Nanobody design against ribosomal silencing factor RsfS

The starting design was a 114-residue nanobody (VHH) with no reliably predicted position on its target, the bacterial ribosomal silencing factor RsfS. All structures and binding outcomes here came from computed models of the interface, and none was measured.

Target sequence: MHLSGEEIALLAARAAEEKKAIDVLILDVREQTVLTDYFVVASAETPPHVRAIVEAIDERVAANGGHARRREGRQEARWVLLDYDSVMVHVMDEEVRDYYDLERLWKDAPRIGLSRMEERVRIGP

Starting nanobody: QVQLVESGGGLVQVGGSLRLSCVVSGSIGSSYPMGWYRQAPGKRREMVADIIHESFILYAGSVKGRFTISRDNAKKTSYLQMNNVKPEDTGVYYCRLGSDSAYWGQGTQVTVSS

This is the structural model for those sequences.
Amino acid sequence: MHLSGEEIALLAARAAEEKKAIDVLILDVREQTVLTDYFVVASAETPPHVRAIVEAIDERVAANGGHARRREGRQEARWVLLDYDSVMVHVMDEEVRDYYDLERLWKDAPRIGLSRMEERVRIGP
Amino acid sequence: QVQLVESGGGLVQVGGSLRLSCVVSGSIGSSYPMGWYRQAPGKRREMVADIIHESFILYAGSVKGRFTISRDNAKKTSYLQMNNVKPEDTGVYYCRLGSDSAYWGQGTQVTVSS
């Protein structure tokens, strides 16, 4: 089974929202970097909350046939990276997110909220 | 106890190059983020370059293409290669380990003269 980047991004964002992640956002970075096609960005207040979100994302994507080729930062759980090739998921505590401000660094990348992505995938054209 | 010690600062002419080093001592392992920050007189300390994870590195827009961050995990050392320096690069450069509750070095002065 092959998941598109859009499907992985939605699955990750949906799992994050279900675990009460803060400010879940999808960035379309295909024109800004060669690293990946999408960033999924989510915040949490505590390291246990970051871990819960990461676990939920990993389980949700795995249940649909995907898997991360690389997982970084889980020990400290202040900024965790899940690398799905076409999607890089960033789960971080709020202070780290505010400090690095990824949205500003990629300000020209189209921003897609969870509800908007859900509508496009669920309803179709 | 973790200590970060910067070295390599000094005077450099506009257009020149300088290499900063930061040695991490203590019992901490390969931790991320690991980066370089700077503070010019009268300004806030700002990120210059930061290795967020092994595969994800950030640069400030003002140094992109001129500065390169790297690390040698075996030596617990971070490097900042500064090329084509500008007067705006003048300031105290700090090594940083960690995210929001980070360890900081004491800083090394870089002064760019014309």
């Amino acid at each position: 089974m092959h998941l598109s980047g859009e499907e992985i991004a939605l699955l990750a964002a949906r799992a994050a929202e279900e675990k009460k992640a803060i400010d879940v956002l999808i960035l379309d970075v295909r024109e800004q970097t060669v690293l990946t096609d999408y960033f999924v960005v989510a915040s949490a207040e505590t390291p246990p909350h970051v871990r819960a979100i990461v676990e939920a994302i990993d389980e949700r994507v795995a249940a649909n046939g995907g898997h991360a080729r690389r997982r970084e930062g889980r020990q400290e759980a202040r900024w965790v990276l899940l690398d799905y090739d076409s999607v890089m998921v960033h789960v971080m505590d709020e202070e780290v997110r505010d400090y690095y401000d990824l949205e500003r660094l990629w300000k020209d990348a189209p921003r897609i909220g969870l509800s908007r992505m859900e509508e496009r995938v669920r309803i179709g054209p | 106890q973790v200590q970060l010690v910067e070295s390599g600062g000094g005077l450099v002419q506009v257009g020149g190059s300088l290499r900063l080093s930061c040695v991490v001592s203590g019992s901490i392992g390969s931790s991320y983020p690991m980066g370089w920050y700077r503070q010019a007189p009268g300004k806030r300390r700002e990120m210059v370059a930061d290795i967020i994870h092994e595969s994800f590195i950030l640069y400030a827009g003002s140094v992109k293409g001129r500065f390169t961050i790297s690390r040698d995990n075996a030596k617990k050392t971070s490097y900042l290669q500064m090329n084509n320096v500008k007067p705006e690069d003048t300031g105290v450069y700090y090594c940083r380990l960690g995210s929001d509750s980070a360890y900081w070095g004491q800083g090394t002065q870089v002064t760019v003269s014309s």

Residues are numbered sequentially along each chain, without an antibody numbering scheme. Those of RsfS are marked "target", and all others belong to the binder. Each round was built on and compared with the best design so far, called the parent.

Round 1. Tyr32Val in CDR1, Leu58Phe in CDR2 and Arg96Ser in CDR3 were introduced together, at positions with no assignable contacts. Predicted affinity for the target decreased relative to the parent. The variant also lacked a dependable placement, so there were no contacts to explain the decline.

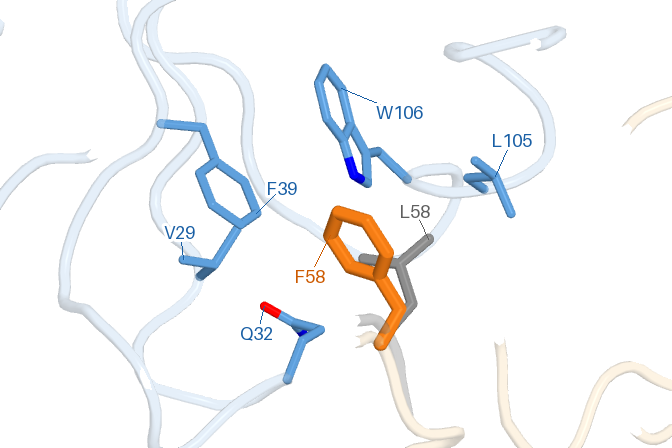
Leu58Phe near target Phe39, Leu105 and Trp106, with the old binder overlaid on the new pose, the old side chain gray, the new one orange and target residues blue. These views use one predicted model apiece and draw its polar contacts as dashes; a bond that most other predictions lack is treated as absent in the text.

Round 2. Tyr32His and Pro33Leu altered CDR1, while Phe56Thr removed an aromatic ring from CDR2. The old residues again had no known partners. In the model, these changes rendered the binder less sticky toward the target. Its position remained uncertain, and the starting design stayed the parent.

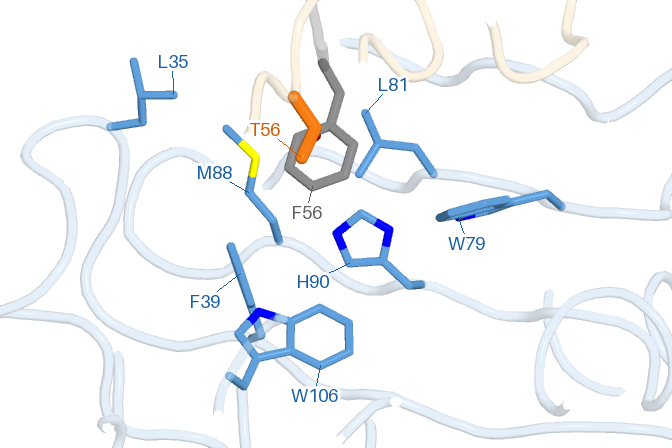
Phe56Thr with target Phe39, Trp79, Leu81, Met88 and His90.

Round 3. Pro33Phe added an aromatic ring to CDR1, and Glu54Ser removed a negative charge from CDR2, in a parent still without defined contacts. The variant was predicted to bind far more tightly and became the parent. A defined pose emerged, with Phe33 against target Trp79, on a strand, and target Tyr100, on a helix. Ser54 hydrogen-bonded to target Glu72 through both backbone and side chain. The ring probably supplied hydrophobic contact while serine avoided repulsion between glutamates, though neither change was tested alone.

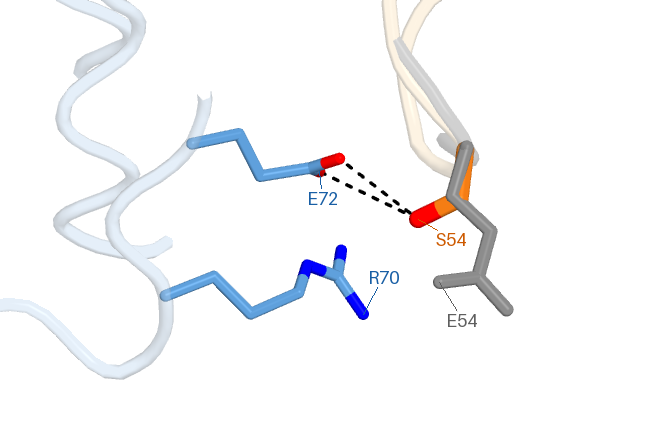
Glu54Ser with target Arg70 and Glu72.

Round 4. The changes were Ser30Pro, Leu58Ile and Gly98Tyr. In the parent, Ser30 of CDR1 grazed target Glu76, Leu58 lay against target Tyr100 and Leu105, and Gly98 of CDR3 only brushed target Tyr100. The binder was now expected to bind much less readily. It could no longer be placed with confidence, which left the responsible change unclear.

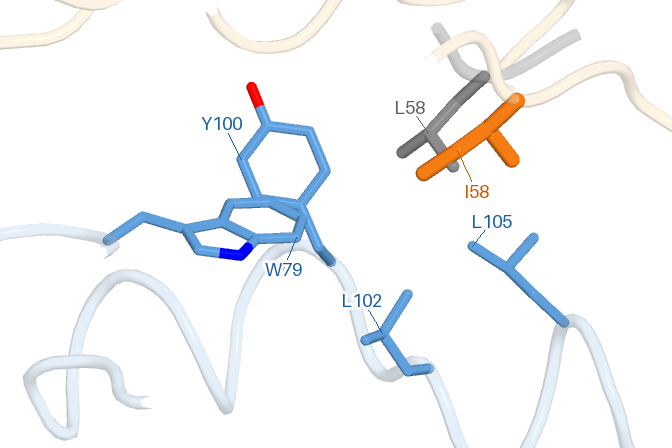
Leu58Ile with target Trp79, Tyr100, Leu102 and Leu105.

Round 5. Leu58Ile was combined with Gly29Pro in CDR1 and Ala102Val in CDR3. Of the old residues, only Leu58 made steady contact, with target Tyr100 and Leu105. The variant's predicted grip loosened greatly. Ile58 met target Trp79 instead, while Pro29 and Val102 found no lasting partner. His53 of CDR2 lost its packing with target Trp79 and Leu81, a rearrangement that may have outweighed new contacts such as Met47 with target Leu105.

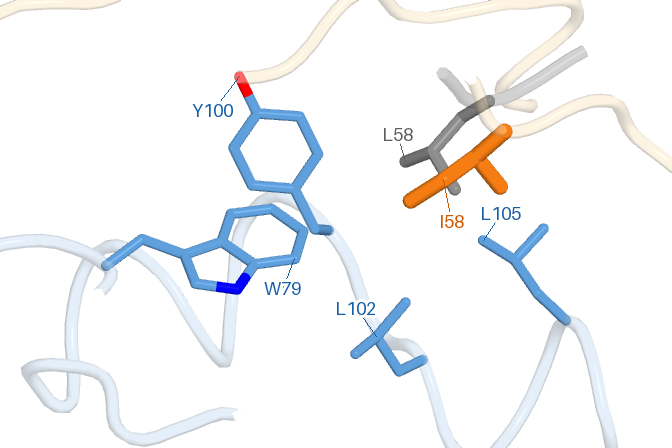
Leu58Ile beside target Trp79, Tyr100 and Leu105.

Round 6. Leu58Ile, Gly98Tyr and Ala102Val were made together. Leu58 had rested on target Tyr100 and Leu105, Gly98 had skimmed target Tyr100, and Ala102 had no regular partner. Computed affinity increased, and all three changes were carried forward. Tyr98 lay along helical target residues Val96, Tyr99 and Tyr100 and hydrogen-bonded to the backbone of target Glu95. Val102 reached target Tyr99, and Ile58 met target Trp106. The larger CDR3 side chains plausibly covered the aromatic helix surface together; each had appeared without the other in an unsuccessful round.

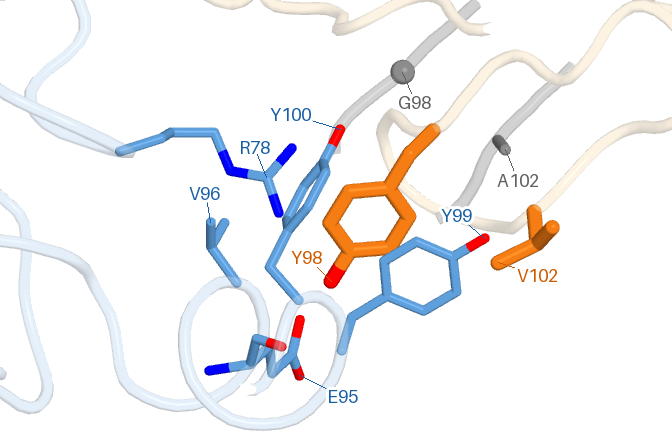
Gly98Tyr and Ala102Val with target Glu95, Val96, Tyr99 and Tyr100.

Round 7. Asp50Met and Phe56Val in CDR2 accompanied Tyr98Glu. Asp50 had touched target Tyr100, Phe56 had packed against target Phe39, Trp79, Met88, His90 and Trp106, and Tyr98 had covered the helix. The changes left the modelled binder much less sticky. Met50 still touched target Tyr100, and Glu98 formed a salt bridge with target Arg78 and a hydrogen bond with target Tyr100. Val56 reached only target Leu81, Met88 and His90. The new polar bonds apparently could not replace the lost aromatic packing.

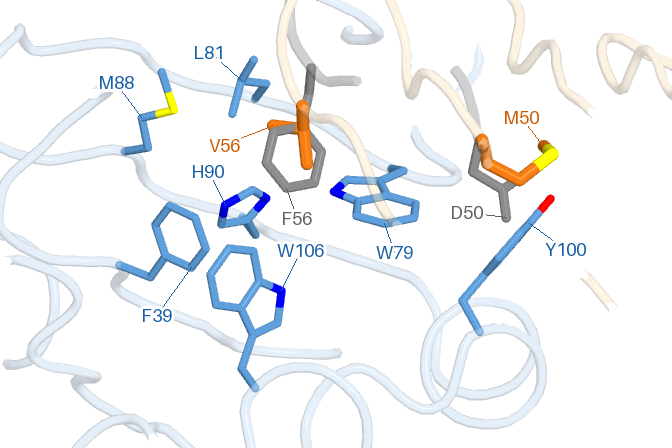
Phe56Val and Asp50Met with target Phe39, Trp79, Met88, His90 and Tyr100.

Round 8. Ser30Pro was paired with Ser101Gly in CDR3. Ser30 had lightly touched target Glu76, and Ser101 had no steady contact. The variant was predicted to bind about as tightly as the parent, which was retained. Pro30 rested against target Glu76, a loop residue, and Gly101 remained free. Both positions seemed peripheral to the interface.

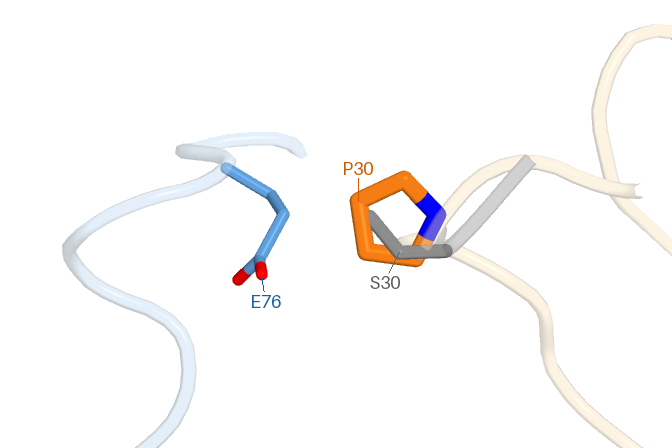
Ser30Pro with target Glu76.

Round 9. Gly29Pro and Ser30Pro were joined by Arg96Ser. Gly29 had no steady partner and Ser30 grazed target Glu76, whereas Arg96 packed against target Tyr99 and hydrogen-bonded to target Tyr100. The binder was now expected to bind more readily, and this variant became the parent. None of the new residues made steady contact, although His53 traded target Gly73 for target Trp79. The contacts did not clearly explain the gain. The prolines may have stiffened CDR1, or the smaller Ser96 may have let its neighbours settle.

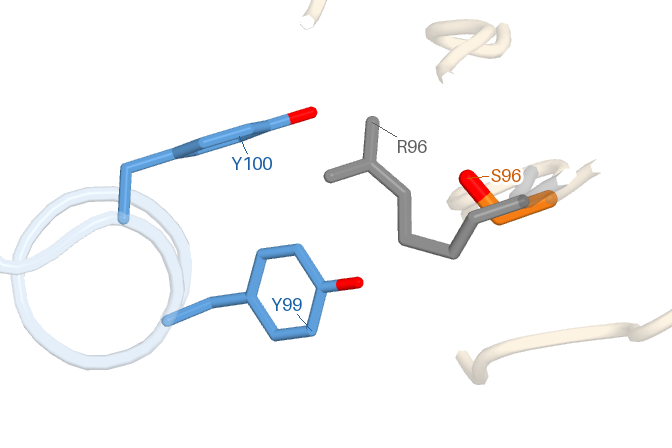
Arg96Ser with target Tyr99 and Tyr100.

Round 10. Ile52Pro, Ser55Tyr and Phe56Val all fell in CDR2. Ile52 had touched target Trp79 and Tyr100, Ser55 had lain against target Arg70 and hydrogen-bonded to target Glu72, and Phe56 had met target Phe39, Trp79 and His90. The modelled grip loosened sharply. The pose shifted, and although Pro52 kept the same partners, Tyr55 merely packed against target Arg70 and Glu72, and Val56 retained only target Trp79. Ser54 also lost a hydrogen bond to target Glu72. Weaker polar anchoring and the missing ring probably both mattered.

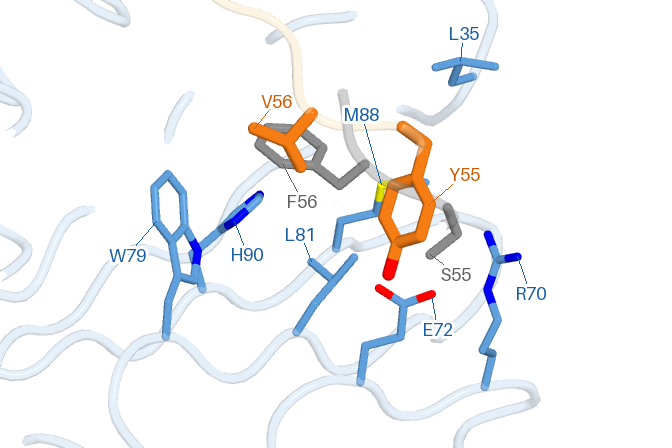
Phe56Val and Ser55Tyr with target Arg70, Glu72, Trp79 and His90.

Round 11. His53Tyr was combined with Tyr98Met and Ser99Asp in CDR3. His53 had packed against target Glu72, Trp79 and Leu81 and hydrogen-bonded to the backbone of target Trp79. Tyr98 had covered target Val96, Tyr99 and Tyr100, and the backbone of Ser99 had bonded to target Arg78. Predicted affinity decreased steeply. No trustworthy pose remained. Tyrosine may have been unable to reproduce histidine's snug fit and backbone bond, but the other changes could equally have contributed.

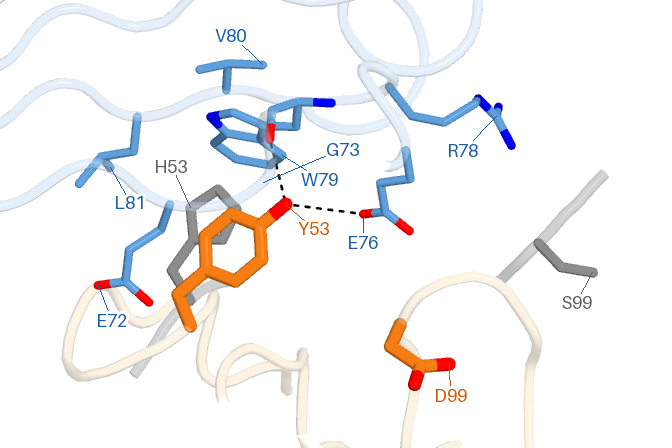
His53Tyr and Ser99Asp with target Glu72, Arg78, Trp79 and Leu81.

Round 12. Ser54Asp added a charge where serine had hydrogen-bonded to target Glu72, and Tyr98Phe removed the hydroxyl from the ring lying on target Val96, Tyr99 and Tyr100. The pair made the binder less sticky in the prediction. Phe98 kept the same packing partners. Asp54 kept the backbone bond but placed its carboxylate near that of target Glu72. Repulsion was the likelier cause, consistent with the earlier gain when Glu54 was replaced, although a role for the hydroxyl was not excluded.

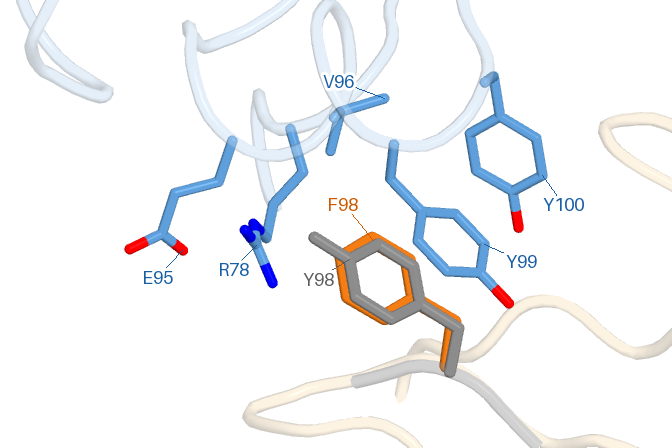
Tyr98Phe with target Val96, Tyr99 and Tyr100.

Round 13. Phe56Trp enlarged the ring that sat against target Phe39, Trp79 and His90, while Asp100Ser replaced a CDR3 residue in slight contact with target Arg78. The variant was computed to bind far more loosely. Its placement became uncertain. Tryptophan may have been too bulky for this patch of sheet, or the lost negative charge near target Arg78 may have mattered.

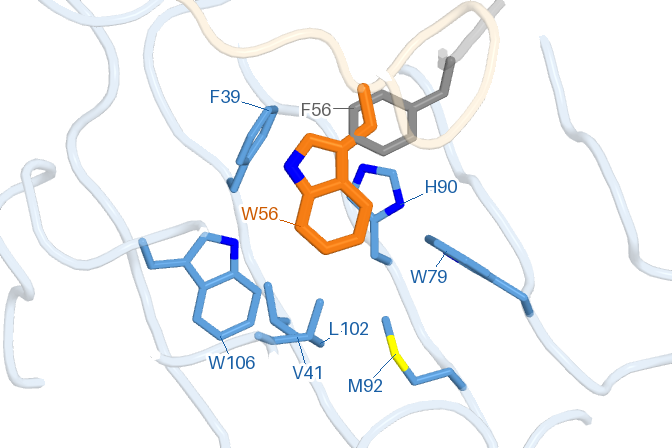
Phe56Trp with target Phe39, Trp79, His90 and Trp106.

Round 14. The changes were Asp50Phe, Ile52Phe and Tyr98Leu. All three old residues had touched target Tyr100, with Ile52 also on target Trp79 and Tyr98 on target Val96 and Tyr99. The binder was now predicted to bind much less readily. In a shifted pose, both new phenylalanines met target Trp79, and Leu98 missed target Tyr99. Phe33 lost target Tyr100, and His53 lost its bond to the backbone of target Trp79. The added rings seemed to crowd out established contacts.

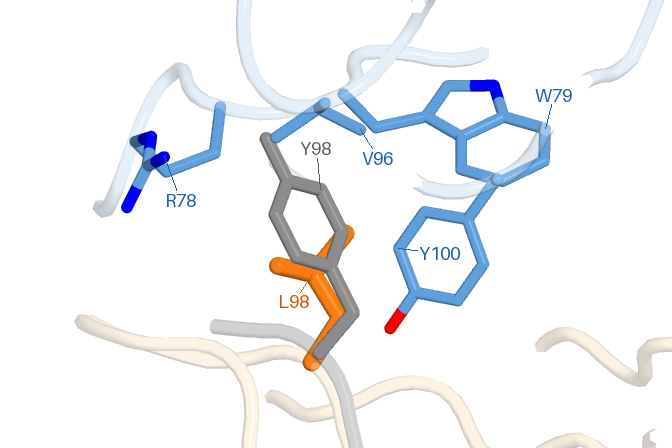
Tyr98Leu with target Trp79, Val96 and Tyr100, the old binder overlaid on the new pose.

Round 15. Ser55Ala removed a hydroxyl that had bonded to target Glu72, and Phe56Leu replaced the ring against target Phe39, Trp79 and His90. The expected grip on the target loosened greatly. The model gave no dependable pose. As in round 10, a hydrogen-bond donor and a flat aromatic face had gone together, so either could have been responsible.

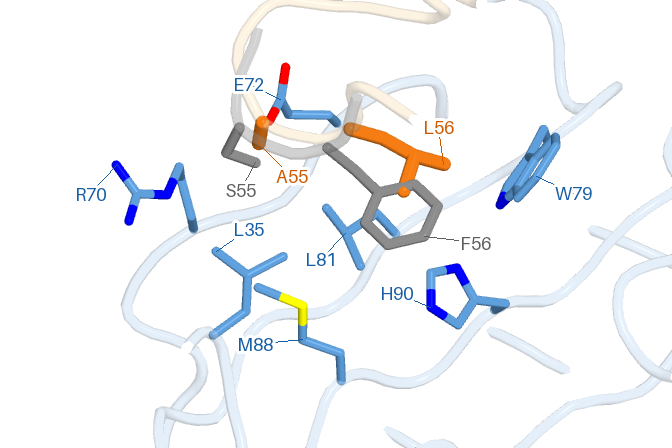
Phe56Leu and Ser55Ala with target Arg70, Glu72, Trp79 and His90, the variant overlaid on the parent's pose.

Round 16. Ser54Thr, Ile58Leu and Tyr98Trp each kept the general chemistry of the old residue. Ser54 had bonded to target Glu72, Ile58 had touched target Leu105, and Tyr98 had lain on target Val96, Tyr99 and Tyr100. Modelled affinity fell far below the parent's. Thr54 kept only the side-chain bond, and Leu58 moved to target Tyr100 and Leu102. Trp98 gained target Arg78 and Glu95 but left target Tyr100, while His53 lost its packing with target Trp79 and Leu81. Shape therefore appeared to matter as well as chemical class.

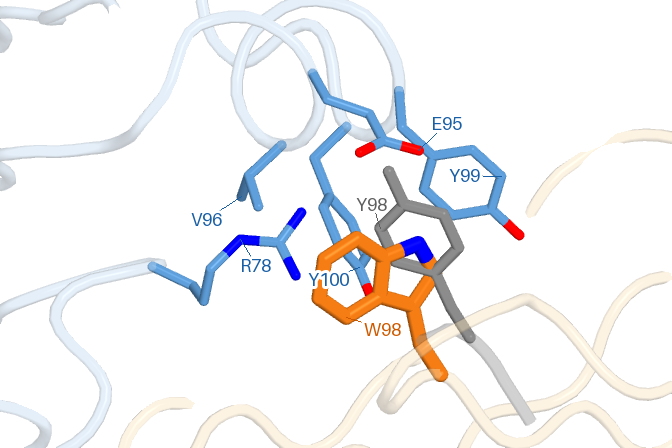
Tyr98Trp with target Arg78, Glu95, Val96, Tyr99 and Tyr100.

Round 17. Phe33Trp and Ile52Gln replaced residues lying against target Trp79 and Tyr100, and Tyr98Arg replaced the ring on the target helix. The binder became far less sticky in the model. It had no settled position. A larger ring, an amide and a positive charge may all have fitted poorly on this aromatic surface, but their effects could not be separated.

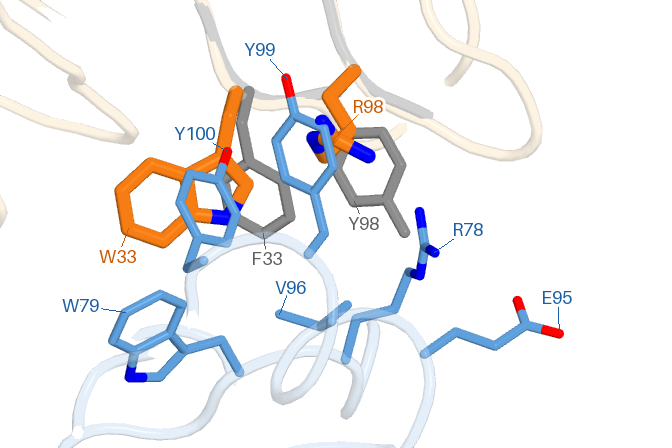
Tyr98Arg and Phe33Trp with target Trp79, Tyr99 and Tyr100, the variant overlaid on the parent's pose.

Round 18. Ser31Ile in CDR1 came with Phe33Tyr and Ile52Met. Ser31 had touched target Glu76, while Phe33 and Ile52 had shared target Trp79 and Tyr100. The variant was predicted to bind far more loosely. No reliable pose was available to show why, though the extra hydroxyl or the longer methionine may have disturbed a close fit.

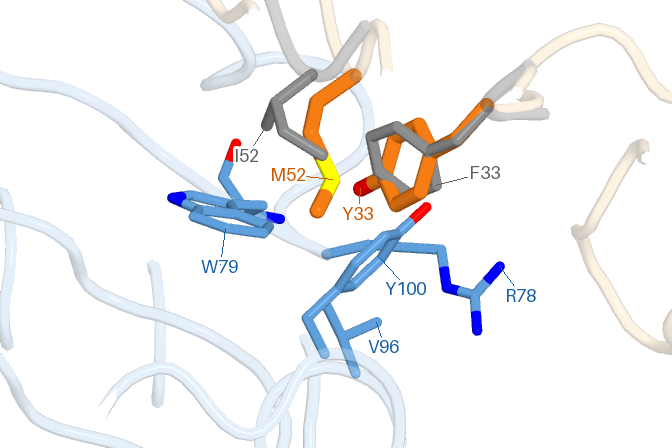
Phe33Tyr and Ile52Met with target Trp79 and Tyr100, the variant overlaid on the parent's pose.

The best design came from round 9 and carried Gly29Pro, Ser30Pro, Pro33Phe, Glu54Ser, Leu58Ile, Arg96Ser, Gly98Tyr and Ala102Val. Its predicted binding was far stronger than that of the start, with moderate confidence in the modelled interface.

Final nanobody: QVQLVESGGGLVQVGGSLRLSCVVSGSIPPSYFMGWYRQAPGKRREMVADIIHSSFIIYAGSVKGRFTISRDNAKKTSYLQMNNVKPEDTGVYYCSLYSDSVYWGQGTQVTVSS

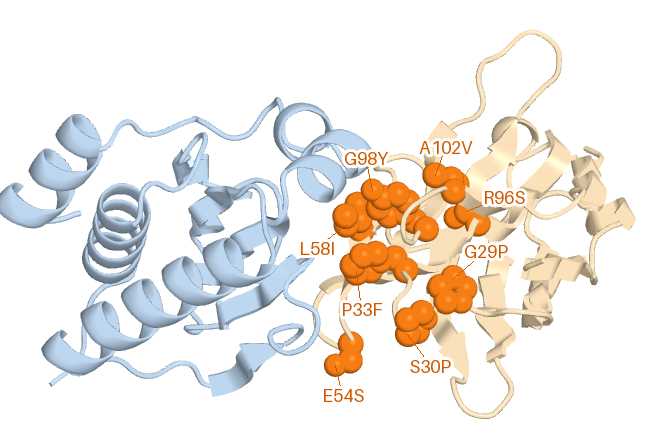
The whole final complex, with the target pale blue, the binder pale orange and side chains that differ from the start as orange spheres.

The predictions favored a binder spanning the target's sheet and neighbouring helix with closely fitted hydrophobic side chains. Phe33 and Ile52 shared target Trp79 and Tyr100, Phe56 covered target Phe39, Trp79 and His90, and Ile58 met target Leu105. Tyr98 lay along target Val96, Tyr99 and Tyr100, with Val102 also on target Tyr99. On the polar side, the models favored small, neutral hydrogen-bond donors, Ser54 and Ser55, facing target Glu72, and His53 bonding to the backbone of target Trp79.

The predictions disfavored an acid at position 54, loss of the ring at 56 or 98, tryptophan at 33, 56 or 98, and extra rings at 50 and 52. Because changes always came in groups, these preferences were inferred from combinations, and new contacts generally did not pay when they displaced the established ones around target Trp79, Tyr100 and Glu72.